# Nanobody variants against a CdiI immunity protein

The target was the CdiI immunity protein domain-containing protein from Micromonosporaceae.

Target sequence: MREQNAEPAIDVVRAFLGFKVADAEDLDEIRADLRQTAQVSTRKLRRELAAFEAVLADPPPGELARMVAGEGNWVLDDPSDAAAVAFLGQLAQILRETLDETN

Starting nanobody, numbered sequentially along the chain: QVQLVESGGGLVQAGGSLRLSCAASGRSVDNYFIGWFRRAPGKEREFVATIYVMYGLTFYTDSVKGRFTISRDHAKNTVSLQMNSLRPEDTAVYYCAAIHITSGGSTGDGYTYWGQGTRVTVSA

Computed backbone of the complex, before any changes:
Amino acid sequence: MREQNAEPAIDVVRAFLGFKVADAEDLDEIRADLRQTAQVSTRKLRRELAAFEAVLADPPPGELARMVAGEGNWVLDDPSDAAAVAFLGQLAQILRETLDETN
Amino acid sequence: QVQLVESGGGLVQAGGSLRLSCAASGRSVDNYFIGWFRRAPGKEREFVATIYVMYGLTFYTDSVKGRFTISRDHAKNTVSLQMNSLRPEDTAVYYCAAIHITSGGSTGDGYTYWGQGTRVTVSA
């Protein structure tokens, strides 16, 4: 099976921000939602974690701050790419912890 | 939990170079930002550079971009700051600091663990 139809990692992260982050009040709410999702299935969460890790390993220049503020609708104290990377790292760690405690 | 020990400070002439090292112990720091802050005489401590250890992603304050390089050592739990083209205004006590990625880290000075500091003096 070729990977040409695989959703790009950046688009998976963007969708996660829009769907899971934009309306959340805080990181605890996001964690609770992911735990509930994991009780049904972990497959999507594993794909999402892999996408976060791919983006963090090779982030697109200048894009992450815009994505967090835009798709994520999340106001960071510092609107820089460094702050956006820290935020994405926190989300990746929440995904990782949720998957670890489910198995 | 995490202990940080800086080394490599000293006296250097303007235009020179120094390499600072930060040895971390107590636990793995893969899920930490480890960074450098500095306090010049009469000023507040300011962010210089940080690295997300797991991914090797680096961030710098504008005044040091192109001159300073933060890196992680292949021998885990060590972070270094290569300082080139030093200027008198880089004179400060340099502190290594660490924060876990889930504790709300940023480029501000809210880091959890701090070293003792190492003095860098850049003479004209």

All structures and effects on binding were computed, not measured.

## CDR3 against the target's helix

The first variant carried I to F at position 101. In a word, the prediction was worse. In the parent, this CDR3 isoleucine rested against target Q93, whereas the phenylalanine variant could not be placed reliably on the target. A rigid ring may have fitted less well than a branched aliphatic chain, and I101 stayed.

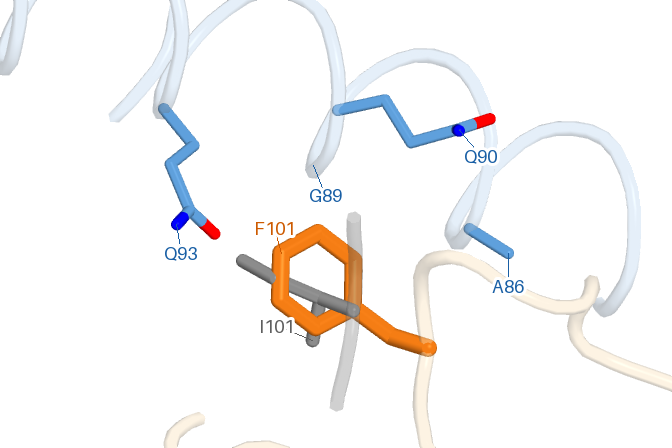
I to F at position 101, with the old side chain in gray, the new one in orange, and target A86, G89, Q90 and Q93 in blue. Only one of the repeated predictions is pictured each time, with dashes for its possible hydrogen bonds; some don't hold up in repeat predictions, and the text doesn't count them.

Once S to P at position 106 was made, the predicted interaction was strengthened. The serine had no consistent partner, but proline packed against target A82 and A83. Its compact nonpolar ring probably suited these small alanines and may have stiffened CDR3, outweighing the loss of a hydrogen bond from binder T107 to target D78. This variant became the parent.

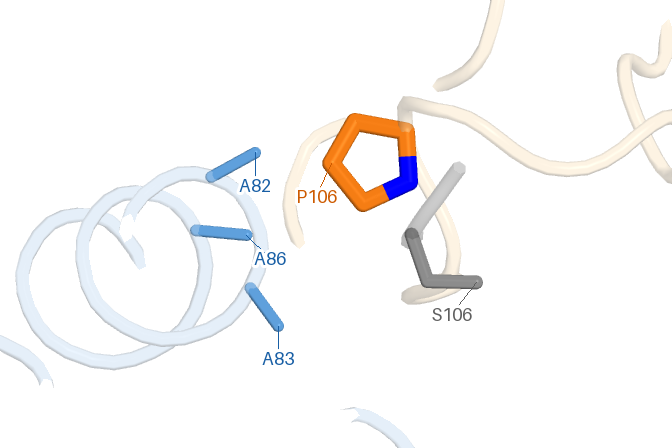
S to P at position 106, with target A82, A83 and A86.

It seemed that T to S at position 102 left the modelled affinity higher. The threonine, which lay against target Q93 in the starting design, met Q90 in this parent, and serine did the same. The contacts did not explain why removing a methyl group helped. S102 was carried forward along with P106.

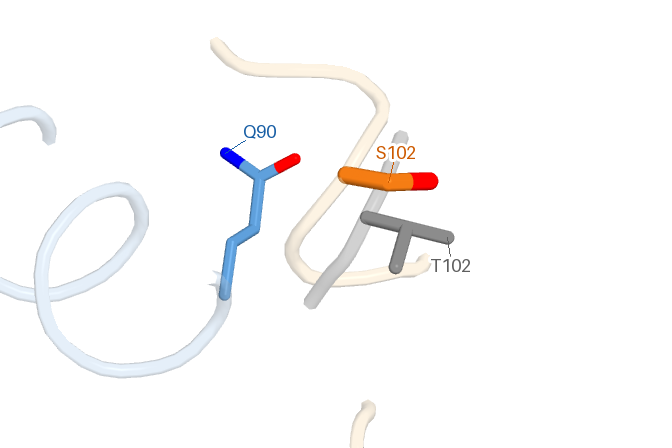
T to S at position 102, with target Q90.

## The CDR1 and CDR2 surface

For F to R at position 33, the computed verdict was strongly unfavorable. The CDR1 phenylalanine had covered target A86, and with arginine no dependable binding geometry emerged. A flexible, charged side chain was probably a poor substitute for a ring lying over an alanine methyl group. F33 was kept.

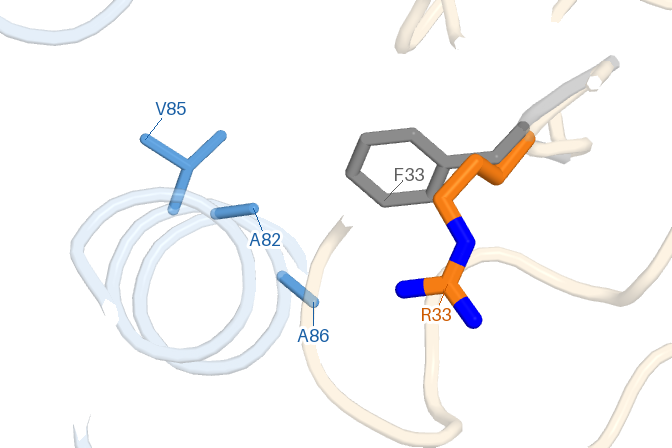
F to R at position 33, laid onto the parent's pose, with target A82, V85 and A86.

Summed up briefly, L to W at position 57 was predicted to be far worse. The CDR2 leucine sat against a nonpolar patch formed by target L56, P59 and V85. With tryptophan the arrangement of the complex became uncertain, possibly because the indole needed more room than the patch offered. The parent was unchanged.

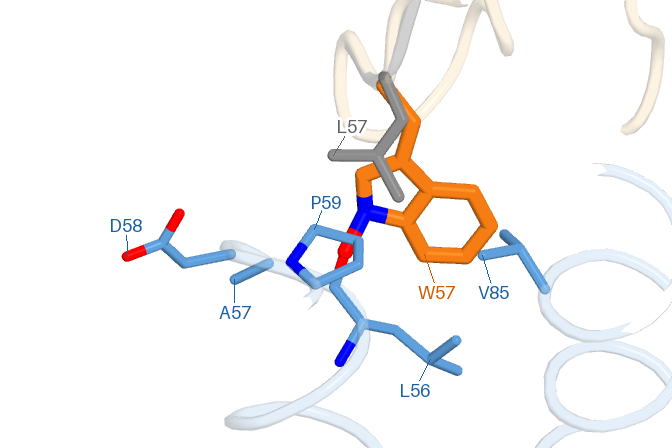
L to W at position 57, with target L56, A57, D58, P59 and V85.

With L to F at position 57, the modelled interaction was severely undermined. Leucine's packing against target L56, P59 and V85 again gave way to an unreliable placement. Both aromatic replacements were hydrophobic, so size or shape was the likelier problem. The leucine stayed.

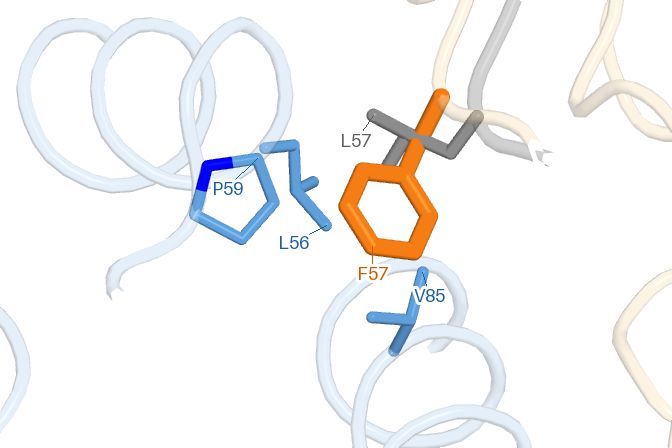
L to F at position 57, with target L56, P59 and V85.

Y to L at position 52 appeared to leave the expected affinity much lower. This CDR2 tyrosine lay across target V85 and G89, while the leucine variant had no well-defined position on the target. Glycine leaves a helix backbone exposed, and a flat ring may have covered it better than a shorter, branched chain could. Y52 was retained.

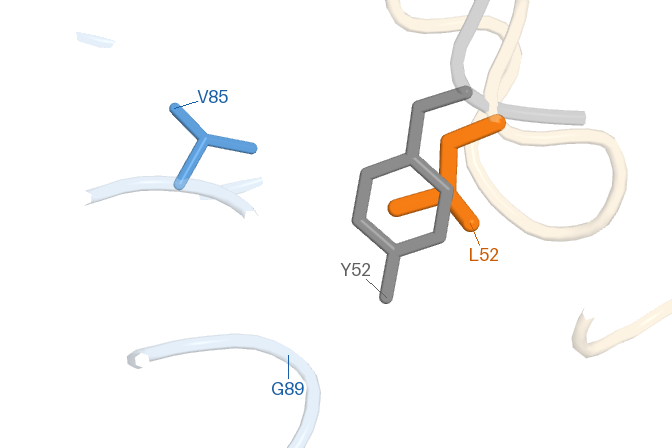
Y to L at position 52, with target V85 and G89.

## Around target A82 and V85

T to I at position 107 had essentially no predicted effect. The CDR3 threonine only grazed target D78 and A82, and isoleucine brushed those residues and S80 just as lightly. The position was probably too peripheral for extra nonpolar surface to matter, and the parent kept T107.

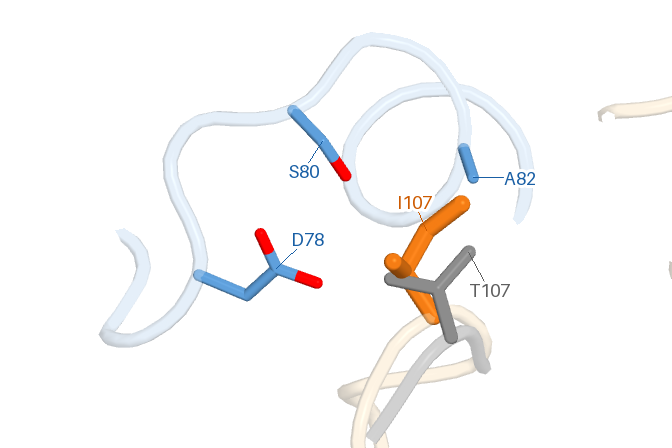
T to I at position 107, with target D78, S80 and A82.

The word for L to I at position 57, as modelled, was neutral. Isoleucine met target L56, P59 and V85, just as leucine had. The patch apparently tolerated different branching in a side chain of the same volume. The replacement was not carried forward.

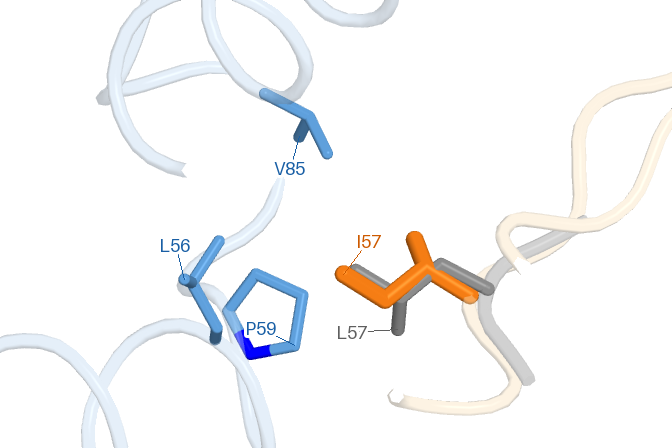
L to I at position 57, with target L56, P59 and V85.

Once F to N at position 59 was made, the computed interaction was greatly weakened. The CDR2 phenylalanine had spanned target A82 and V85, but asparagine reached only A82. Binder T107 regained its hydrogen bond to target D78, which seemingly could not make up for the lost nonpolar packing. F59 remained.

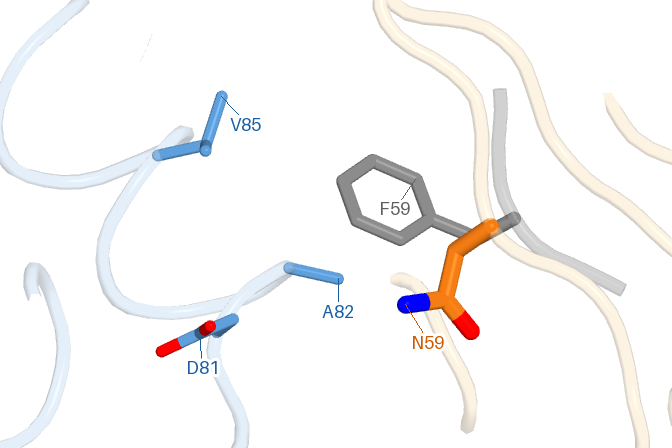
F to N at position 59, with target D81, A82 and V85.

## CDR3 near target Q90 and CDR2 from target L56 to V85

It seemed that S to L at position 102 left the predicted affinity far lower. Serine touched target Q90, and leucine extended to Q93 as well, while binder M54 came against target R96. However, binder I101 lost its packing with Q90, and P106 lost target A83. The larger side chain may have shifted CDR3 away from more useful contacts, and S102 was kept.

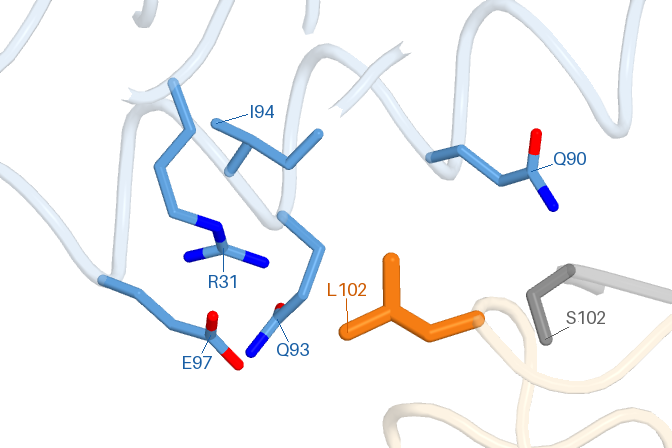
S to L at position 102, with target R31, Q90, Q93, I94 and E97.

For I to S at position 101, the prediction was strongly unfavorable. In this parent, isoleucine packed against target G89 and Q90, whereas serine yielded no trustworthy complex. Taken with the phenylalanine result, this suggested a need for a medium-sized nonpolar side chain. I101 stayed.

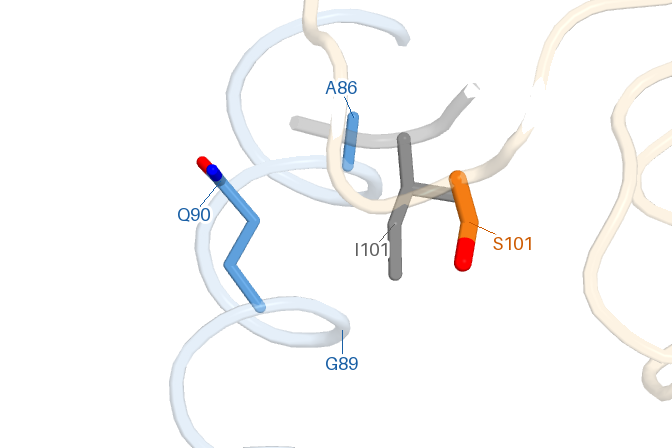
I to S at position 101, with target A86, G89 and Q90.

In short, Y to I at position 55 was computed to be much worse. The CDR2 tyrosine leaned on target L56 and hydrogen-bonded to target R96. The isoleucine variant could not be positioned with any certainty, plausibly because it lacked both the ring's reach and the hydroxyl. Y55 was retained.

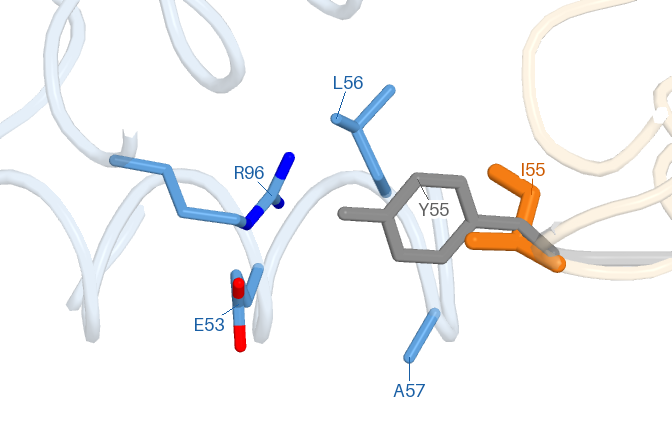
Y to I at position 55, laid onto the parent's pose, with target E53, L56, A57 and R96.

With L to S at position 57, the predicted interaction was strengthened. Leucine had packed against target L56, P59 and V85. Serine gave up V85, kept P59 and formed a hydrogen bond to the backbone of L56, while binder Y55 gained a hydrogen bond to target E53.

A small polar residue may have let CDR2 settle where these bonds could form, which would also fit the neutral isoleucine and the heavily penalized aromatics. This variant became the parent, with S57 joining S102 and P106.

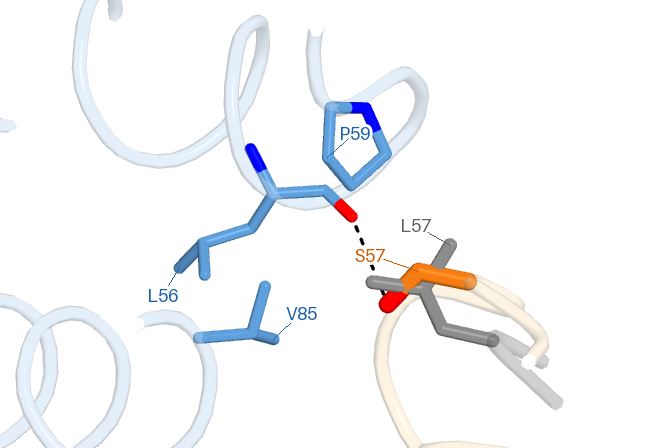
L to S at position 57, with target L56, P59 and V85.

Y to T at position 55 appeared to leave the modelled affinity far lower. The tyrosine now hydrogen-bonded to target E53 and R96 and packed against E53 and L56. Threonine gave no convincing binding arrangement despite having its own hydroxyl. As with isoleucine, a short branched chain probably could not span the site, and Y55 stayed.

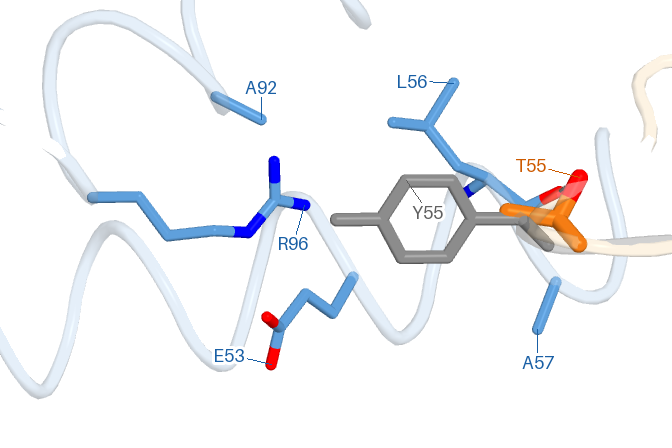
Y to T at position 55, with target E53, L56, A57, A92 and R96.

The computed effect of F to I at position 59 was strongly unfavorable. Phenylalanine covered target D81, A82 and V85 in this parent, and isoleucine held only A82. Binder N31 gained a hydrogen bond to target Q93, but P106 lost target A83. Since polar asparagine and nonpolar isoleucine both fell far short, the breadth of the ring was probably what mattered. F59 was kept.

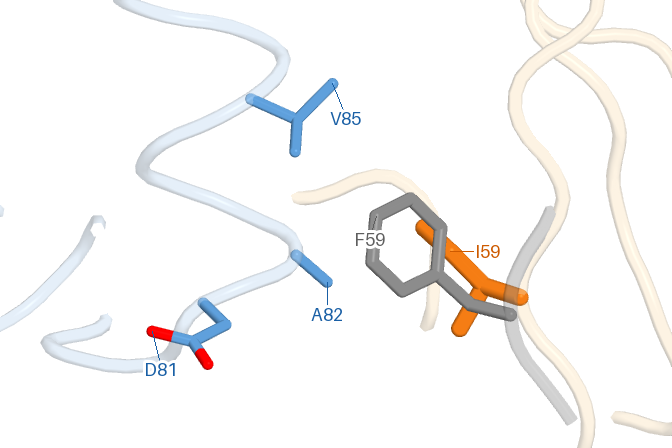
F to I at position 59, with target D81, A82 and V85.

Put briefly, the prediction for I to E at position 101 was far worse. Isoleucine had packed against target G89 and Q90, while glutamate only skimmed A86, G89, Q90 and Q93. Binder Y55 also lost its hydrogen bond to target E53. A carboxylate, which is costly to remove from water, seemed ill suited to this packing role, and I101 remained.

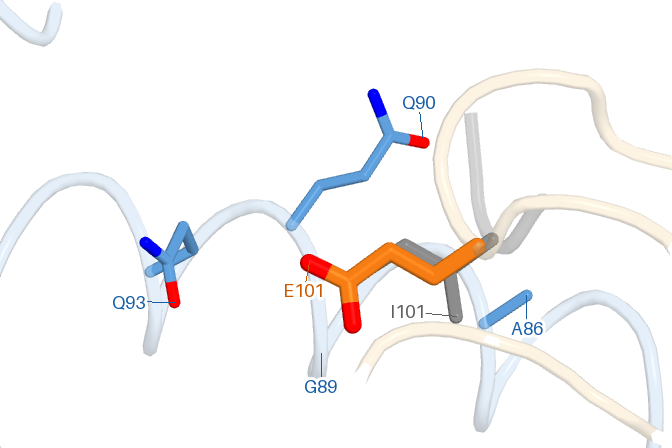
I to E at position 101, with target A86, G89, Q90 and Q93.

Once S to Y at position 102 was made, the expected interaction was undermined. Serine made only glancing contact with target Q90 in this parent. Tyrosine packed against Q90 and Q93, and binder P106 gained target A86, so the contacts did not explain the decline. Serine had outranked every larger residue tried here, although the penalty did not simply follow size. The parent stood.

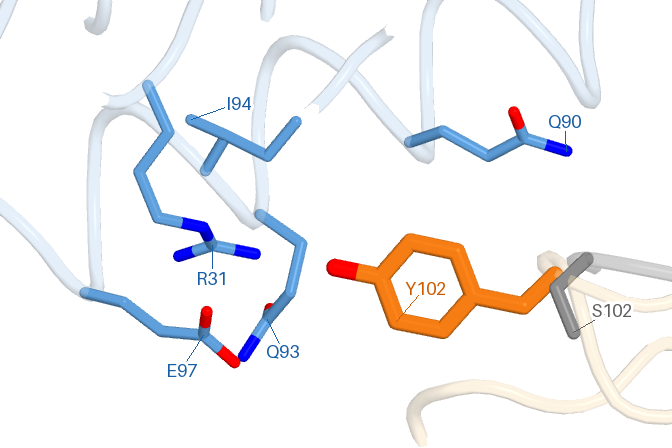
S to Y at position 102, with target R31, Q90, Q93, I94 and E97.

## The whole interface

The best design combined L to S at position 57, T to S at position 102 and S to P at position 106. It ranked far above the starting nanobody, and its interface was predicted with confidence.

Final sequence: QVQLVESGGGLVQAGGSLRLSCAASGRSVDNYFIGWFRRAPGKEREFVATIYVMYGSTFYTDSVKGRFTISRDHAKNTVSLQMNSLRPEDTAVYYCAAIHISSGGPTGDGYTYWGQGTRVTVSA

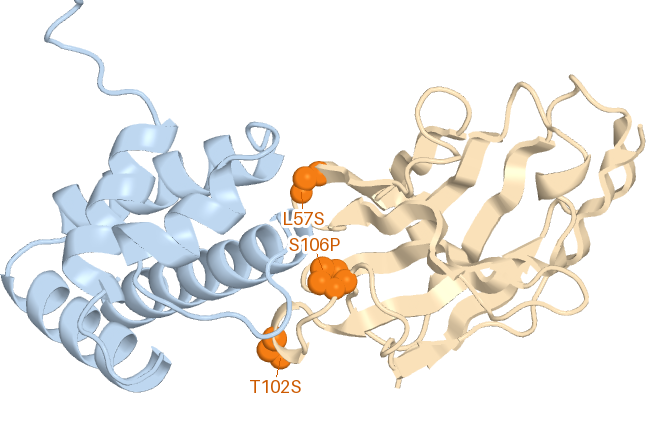
The final complex, with the target in pale blue, the binder in pale orange and the side chains that differ from the start as orange spheres.

The predictions favored a binder that laid aromatic rings along the target's helical surface: F33 on target A86, Y52 on V85 and G89, and F59 on D81, A82 and V85. Binder Y55 supplied both reach and hydrogen bonding, resting on target L56 and linking E53 and R96. In CDR3, they favored a medium-sized aliphatic residue, I101, against target G89 and Q90, and a compact proline at position 106 against target A82 and A83.

Serine was preferred at binder position 57, where it bonded to the target's backbone, and at position 102. Position 107 accepted threonine and isoleucine about equally. The predictions argued against aromatic bulk at position 57, larger residues at 102, arginine at 33, and aromatic, small polar or acidic residues at 101. They also argued against giving up the rings at 52, 55 and 59, even for nonpolar aliphatic side chains.